Nanobody designs against the RelE toxin

The target is the addiction module toxin RelE from the FCB group: MLKLKTKWFNKWTKKNSVEDETLLAAIDNINNNLGVADLGGGLYKVRTAKTGQGKRGSYRTIVVFKKYEIAVFIYGFSKNEKDNLSNDETKYFKKLAKDLLAIDNEEYQRMIKLEEFINIKV

The starting nanobody, numbered sequentially, is: QVQLQESGGGLVQAGGSLRLSCAASGTTIRYYMSGWYRQAPGKEREFVATIFRKSSTDYADSVKGRFTISRDNAKNTVYLQMNSLKPEDTAVYYCAVNKIASPPFLYWGQGTQVTVSS

Folding the sequences together gives this model.
């Protein structure tokens, strides 16, 4: 299973002190339907904690997910900034999810080499 | 640096046709989702059409069956064929390319005016 961040999301995680271990836990939560909202089309909103800040979920992340195949973190926001995505944002992210879920492994590996996707360290 | 150049807009009578072009530089569009959006006077920018990197397409209900998005990877260009044009199609049309590395994820052209007279 591929576990990826977009380049923008990787920068966002560094700014917000969100470690790869936290992202791995968020993927497990999607698999177990814990603290997630299924937005449809393989798109999930996931409660995500700031690393080193205890158990409180300070953030929400947007994840393109297909079980056994791929997880791609594409967006993140703090609860202080907004409670949810707008309808237009959701529609856009669903199109992006459809596009990403159609990519084969060769295209993913090319995008990783170009650093448009970044592996989440296990 | 991504740059998008739209062309092919103009004035056309209702029932007519136009073909819009969007030439891209600074990116290879076959690797990304591309689309067309439009903005009528006094309205929000709205979705028109998308071509996915695997060449499937999606359309707004208002244009489905009349408009066709296509892509020429060799020319690095996206097209919008607009048939059976209506006065309601009058707008500035914008090309967009989704580089998934950044939100909001789209690079935009400068726009091209389409005016459909009754």
């Amino acid at each position: 299973m591929l576990k990826l961040k977009t380049k923008w999301f990787n920068k966002w995680t560094k700014k917000n002190s969100v470690e790869d271990e936290t992202l791995l836990a968020a993927i497990d939560n999607i698999n177990n339907n814990l603290g997630v909202a299924d937005l449809g089309g393989g798109l999930y909103k996931v409660r995500t904690a700031k690393t080193g800040q205890g158990k409180r979920g300070s953030y929400r992340t947007i994840v393109v997910f297909k079980k056994y195949e791929i997880a791609v973190f594409i967006y993140g926001f703090s609860k202080n900034e907004k409670d949810n995505l707008s309808n237009d944002e959701t529609k856009y992210f669903k199109k992006l999810a459809k596009d990403l879920l159609a990519i084969d492994n060769e295209e993913y590996q090319r995008m990783i080499k170009l650093e448009e996707f970044i592996n989440i360290k296990v | 640096q991504v740059q998008l150049q739209e062309s092919g807009g103009g004035l056309v009578q209702a029932g007519g046709s136009l073909r819009l072009s969007c030439a891209a530089s600074g990116t290879t569009i076959r690797y990304y989702m591309s689309g067309w959006y439009r903005q009528a006077p006094g309205k929000e920018r709205e979705f028109v059409a998308t071509i996915f990197r695997k060449s499937s397409t999606d359309y707004a209900d208002s244009v489905k069956g009349r408009f066709t998005i296509s892509r020429d990877n060799a020319k690095n260009t996206v097209y919008l064929q607009m048939n059976s044009l209506k006065p309601e199609d009058t707008a500035v049309y914008y090309c967009a390319v989704n580089k998934i590395a950044s939100p909001p994820f789209l690079y935009w052209g400068q726009g091209t005016q389409v005016t459909v007279s009754s």

Nothing here comes from measurement; every structure and every effect on binding is a prediction.

Round 1. The sequence containing isoleucine in place of Ala101 and glutamate in place of Leu106, both in CDR3, is predicted to bind more loosely than its parent, the starting design. Ala101 packs against the target's Lys7 and forms a backbone hydrogen bond with Trp8; isoleucine only grazes them. Glutamate gives up leucine's contact with the target's Tyr92. Either loss could matter, and the parent stays.

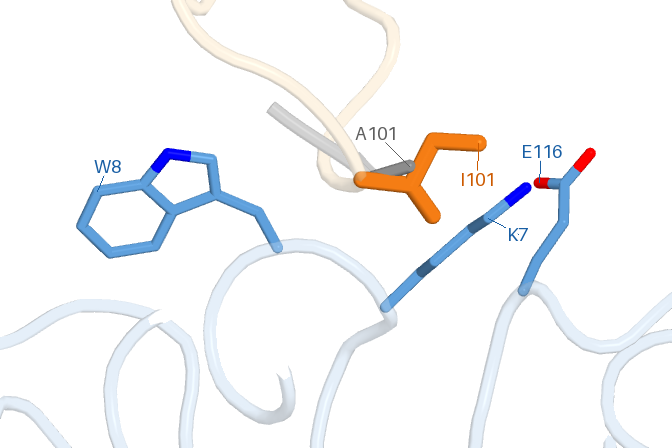
Isoleucine in place of Ala101 near the target's Lys7, Trp8 and Glu116, with old side chains gray, new ones orange and target residues blue. Dashes in these pictures mark polar contacts in a single prediction; the text counts only contacts that most of the models share.

Round 2. Tyrosine in place of Arg53 in CDR2, with phenylalanine in place of Pro103 in CDR3, is predicted to weaken binding. Tyrosine keeps the backbone hydrogen bond to the target's Asp99 but cannot replace arginine's salt bridge there. Phenylalanine lies against the target's Leu96, leaving proline's partners Trp8 and Tyr75, and the binder's Phe105 loses the target's Tyr92. Neither change is kept.

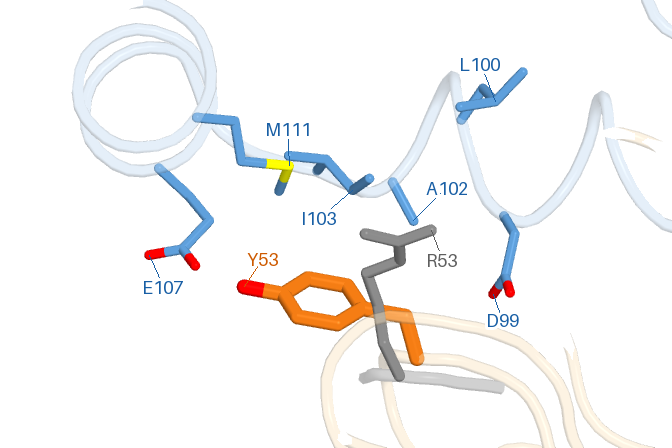
Tyrosine in place of Arg53, beside the target's Asp99, Ala102 and Ile103.

Round 3. The variant with arginine in place of Tyr31 in CDR1 and leucine in place of Ile100 in CDR3 is, as modelled, seemingly a stronger binder. Tyr31 rests on the target's Arg110; arginine forms a salt bridge with Glu107, despite Arg110's like charge nearby. Leucine covers the same hydrophobic target residues as isoleucine: Leu96, Leu100 and Phe117. The bridge is the more visible gain, though the changes are not separated. This becomes the parent.

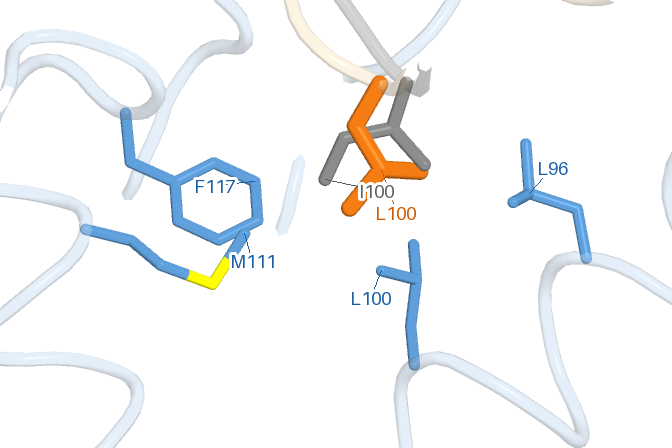
Leucine in place of Ile100, among the target's Leu96, Leu100, Met111 and Phe117.

Round 4. With serine in place of Asp58 in CDR2, predicted affinity turns out much lower. Aspartate pairs with the target's Lys95, and with short, neutral serine the nanobody cannot be placed reliably. As this is the only change, that salt bridge looks like an anchor. Asp58 stays.

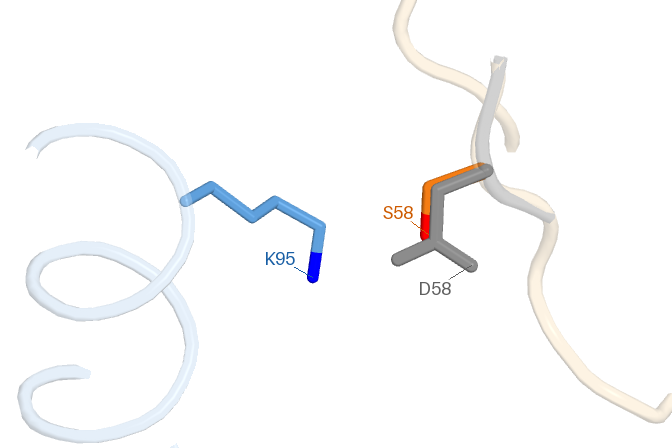
Serine in place of Asp58, overlaid on the parent's pose near the target's Lys95.

Round 5. For the variant with lysine in place of Arg31 and isoleucine in place of Leu106, the computed strength of binding shrinks sharply. Lysine keeps the charge but makes no lasting contact, so the bridge to the target's Glu107 goes. Isoleucine still meets the target's Tyr92. Arginine's longer reach may be what counts, although the branched isoleucine could contribute. The parent is retained.

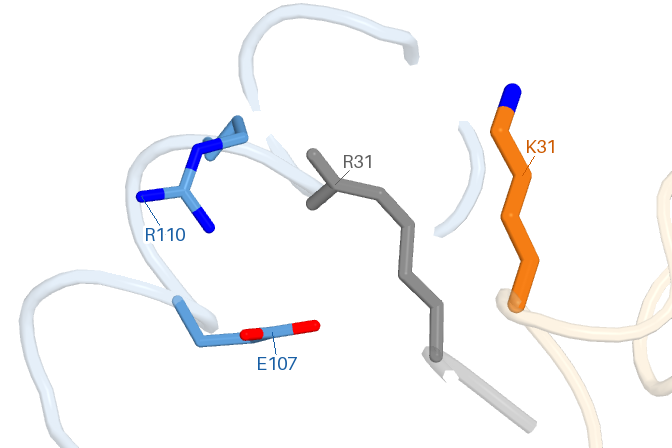
Lysine in place of Arg31, with the target's Glu107 and Arg110.

Round 6. The sequence containing aspartate in place of Thr50 and glutamate in place of Asp58, both in CDR2, is expected to bind far more loosely. Locally it looks attractive: aspartate bridges to the target's Lys95, which threonine only brushes, and glutamate reaches both Lys95 and Lys98. But the binder's Arg31 loses its bridge, and its Met33 loses the target's Tyr92 and Asp99. Perhaps the new pairings pull the rest out of register. Both changes are dropped.

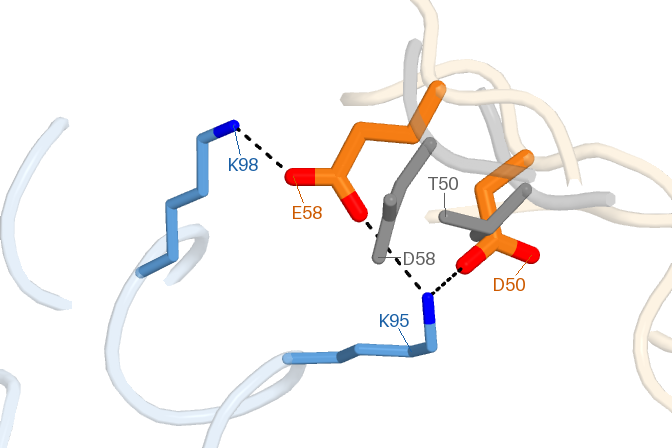
Aspartate in place of Thr50 and glutamate in place of Asp58, with the target's Lys95 and Lys98.

Round 7. Aspartate in place of Phe52 in CDR2, with phenylalanine in place of the binder's Leu100, is predicted to weaken binding greatly. No dependable pose emerges. In the parent, Phe52 lies across the target's Lys95, Lys98 and Asp99, and the leucine fills a hydrophobic patch. Losing the first ring or crowding that patch could each be responsible. The parent stands.

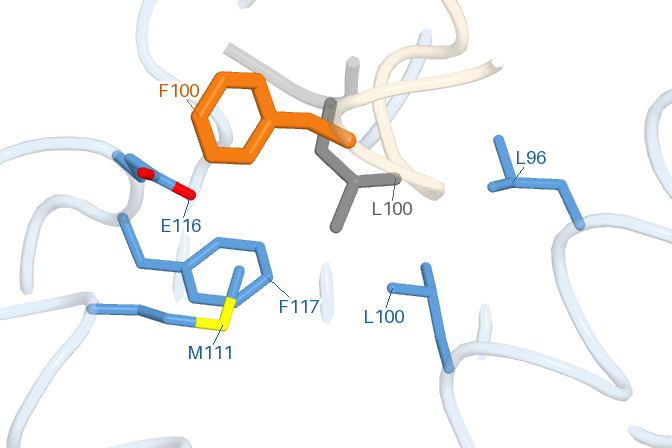
Phenylalanine in place of the binder's Leu100, overlaid on the parent's pose near the target's Leu96, Leu100 and Phe117.

Round 8. The variant with lysine in place of Phe52, and nothing else, is seemingly a far weaker binder in the model. Again the pose is uncertain. Although its target neighbours are charged, the ring probably works by covering their hydrocarbon stems, whereas lysine brings another positive charge beside Lys95 and Lys98. Phe52 stays.

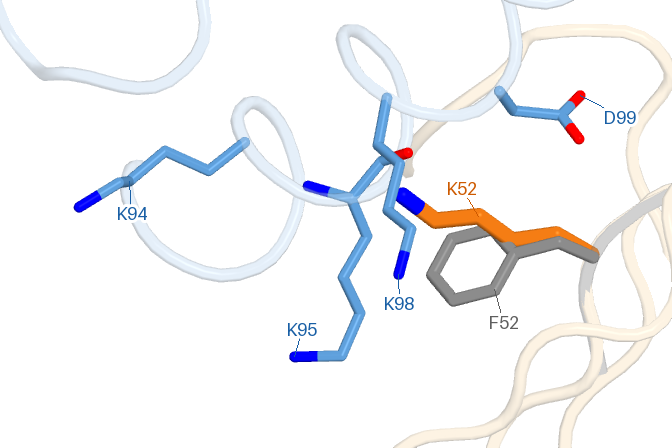
Lysine in place of Phe52, overlaid on the parent's pose near the target's Lys95, Lys98 and Asp99.

Round 9. With aspartate in place of Ser56 in CDR2, predicted affinity turns out higher. Serine hardly reaches the target's Lys98, while aspartate forms a salt bridge with it. This lone change adds a complementary charge where there is little contact to lose, and it enters the parent.

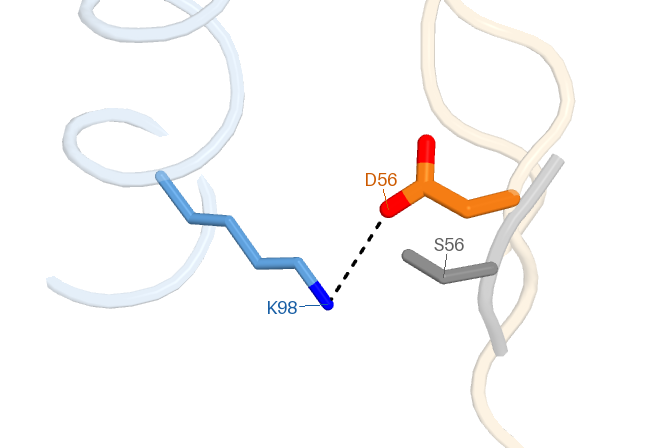
Aspartate in place of Ser56, beside the target's Lys98.

Round 10. For the variant with tyrosine in place of Arg31 and tryptophan in place of Asn98 in CDR3, computed binding strength falls steeply. Tyrosine returns to the target's Arg110, forfeiting the Glu107 bridge and the packing that arginine now makes on Met111 and Leu114. Tryptophan touches the target's Tyr92 but lacks asparagine's hydrogen bond to it. Both changes trade a polar interaction for ring contact, and neither is kept.

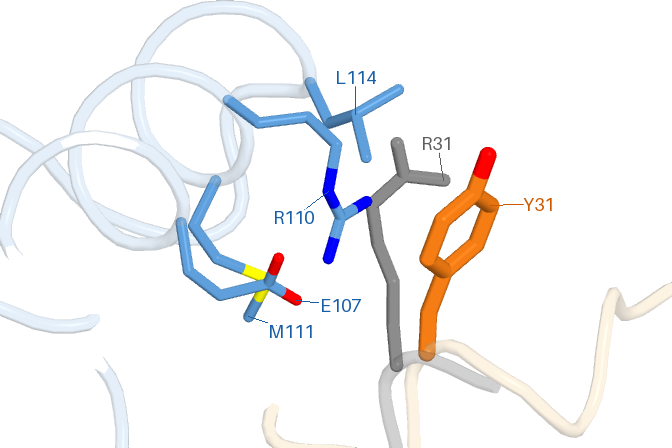
Tyrosine in place of Arg31, with the target's Glu107, Arg110, Met111 and Leu114.

Round 11. The sequence containing proline in place of Ser102 and methionine in place of Phe105, both in CDR3, is predicted to bind about as tightly as the parent. Serine touches the target's Trp8; proline adds Tyr75 and Phe93. Methionine contacts only Trp8, giving up phenylalanine's hold on Tyr75, Glu89, Tyr92 and Phe93. The loop seems to redistribute its aromatic partners without net gain, so the parent remains.

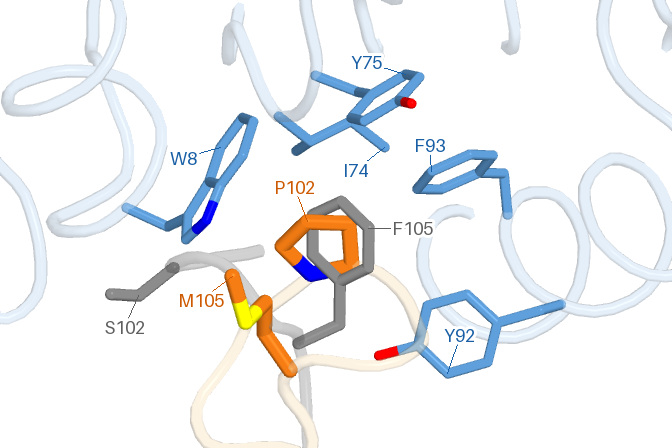
Proline in place of Ser102 and methionine in place of Phe105 near the target's Trp8, Tyr75 and Phe93, with the parent overlaid on the new pose.

Round 12. Asparagine in place of Phe52, with methionine in place of Lys54 in CDR2, is predicted to weaken binding severely. The complex has no trustworthy arrangement. Lys54 rests on the target's Ala102, but suspicion falls mainly on the missing ring, since acidic, basic and neutral polar replacements have all accompanied this result. The parent is unchanged.

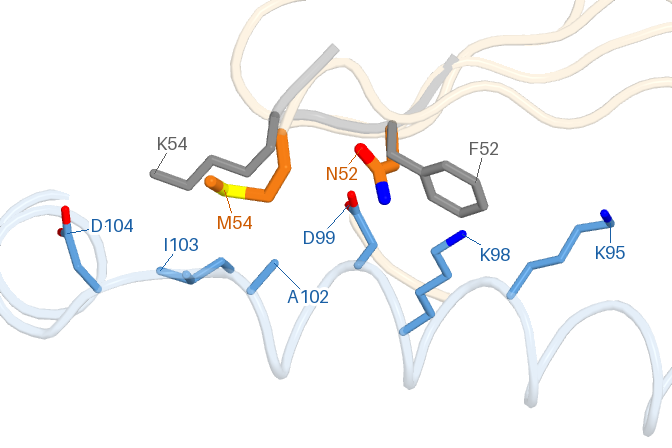
Asparagine in place of Phe52 and methionine in place of Lys54, overlaid on the parent's pose near the target's Lys95, Lys98, Asp99 and Ala102.

Round 13. The variant with threonine in place of Arg31 and serine in place of Ala101 is seemingly a weaker binder when modelled. Short, uncharged threonine only skims the target's Glu107, so the bridge is lost. In this parent Ala101 contacts the target's Ile74, Phe93 and Tyr92; serine instead makes a backbone hydrogen bond with Trp8. Losing arginine is a plausible cause, though not isolated. The pair is discarded.

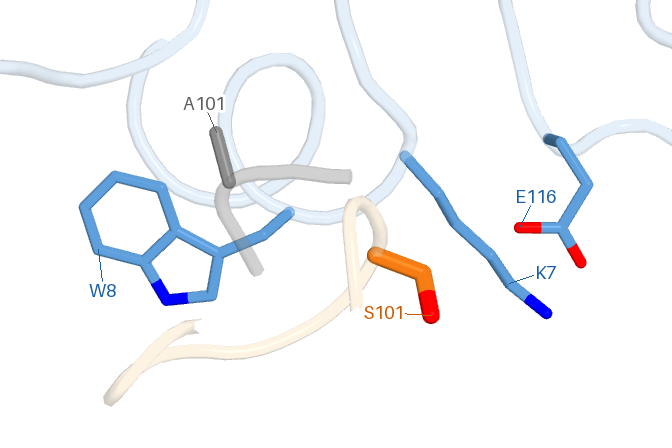
Serine in place of Ala101 near the target's Lys7, Trp8 and Glu116, with the parent overlaid on the new pose.

Round 14. With proline in place of the binder's Leu100, predicted affinity turns out essentially unchanged. Proline keeps leucine's contact with the target's Phe117 and adds Met111, while the binder's Met33 and Pro103 lose the target's Tyr92 and Tyr75, respectively. The site apparently accepts different aliphatic shapes. Leucine stays.

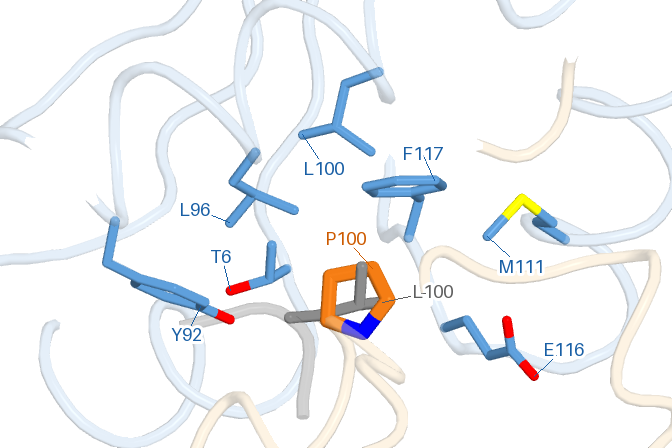
Proline in place of the binder's Leu100, near the target's Met111 and Phe117.

Round 15. For the variant with isoleucine in place of Met33 in CDR1 and glutamate in place of Lys54, computed binding strength shrinks drastically, and the pose is unresolved. Flexible Met33 spans the target's Tyr92, Lys95, Leu96 and Asp99, which branched isoleucine may not manage. Glutamate reverses the charge beside the target's Ala102, near acidic residues. Either could be at fault, and the parent is kept.

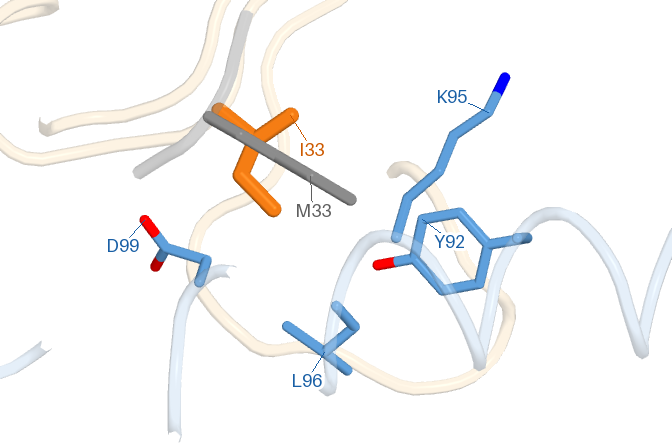
Isoleucine in place of Met33, with the target's Tyr92, Lys95, Leu96 and Asp99.

Round 16. The sequence containing serine in place of Ala101 and leucine in place of Pro103 is predicted to bind more tightly. The pose shifts. Position 101 trades the target's Ile74, Phe93 and Tyr92 for a backbone hydrogen bond to Glu116, and position 103 moves from Trp8 and Tyr75 onto Leu96. The binder's Phe105 loses Tyr92 and Phe93, but its Met33, Thr50 and Arg53 gain contacts along the target's helix. Serine also appears in the weaker variant of round 13, so the benefit may depend on the combination. Both changes are carried forward.

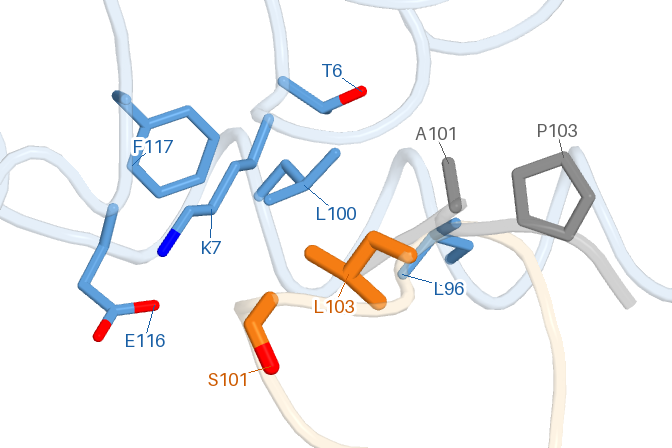
Serine in place of Ala101 and leucine in place of Pro103 near the target's Leu96 and Glu116, with the parent overlaid on the new pose.

The best design overall carries Arg31, Asp56, Leu100, Ser101 and Leu103, and is predicted to bind far better than the start, with a confidently modelled interface: QVQLQESGGGLVQAGGSLRLSCAASGTTIRRYMSGWYRQAPGKEREFVATIFRKSDTDYADSVKGRFTISRDNAKNTVYLQMNSLKPEDTAVYYCAVNKLSSLPFLYWGQGTQVTVSS

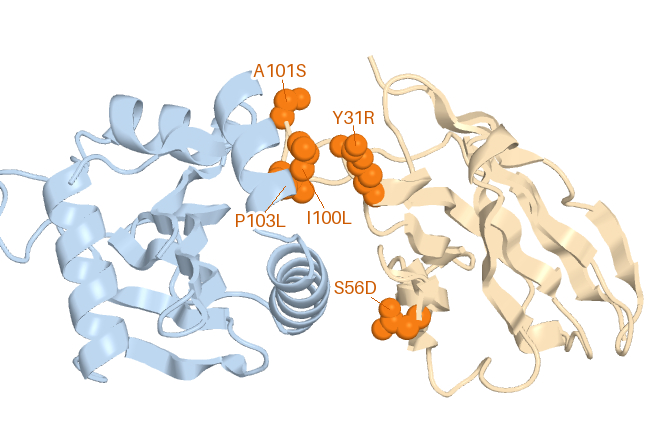
The final complex, with the target pale blue, the binder pale orange and side chains that differ from the start as orange spheres.

The predictions favor a binder that grips the target's helix from Tyr92 to Ala102. The clearest support is for the binder's Phe52 lying over Lys95, Lys98 and Asp99, with aspartates at 58 and 56 pairing with Lys95 and Lys98. With less direct evidence, they favor flexible Met33 along that helix, Asn98 hydrogen bonding to the target's Tyr92, and arginines at 31 and 53, both meeting the target's Glu107 in the final model.

CDR3 appears more forgiving: an aliphatic residue at 100 against the target's Met111 and Phe117, Ser101 together with Leu103, and nonpolar residues at 104 to 106 against the target's Trp8, Tyr75, Tyr92 and Phe93. The predictions argue against polar replacements for Phe52, removing the charge at 58, giving up Arg31, and adding salt bridges at the expense of contacts elsewhere.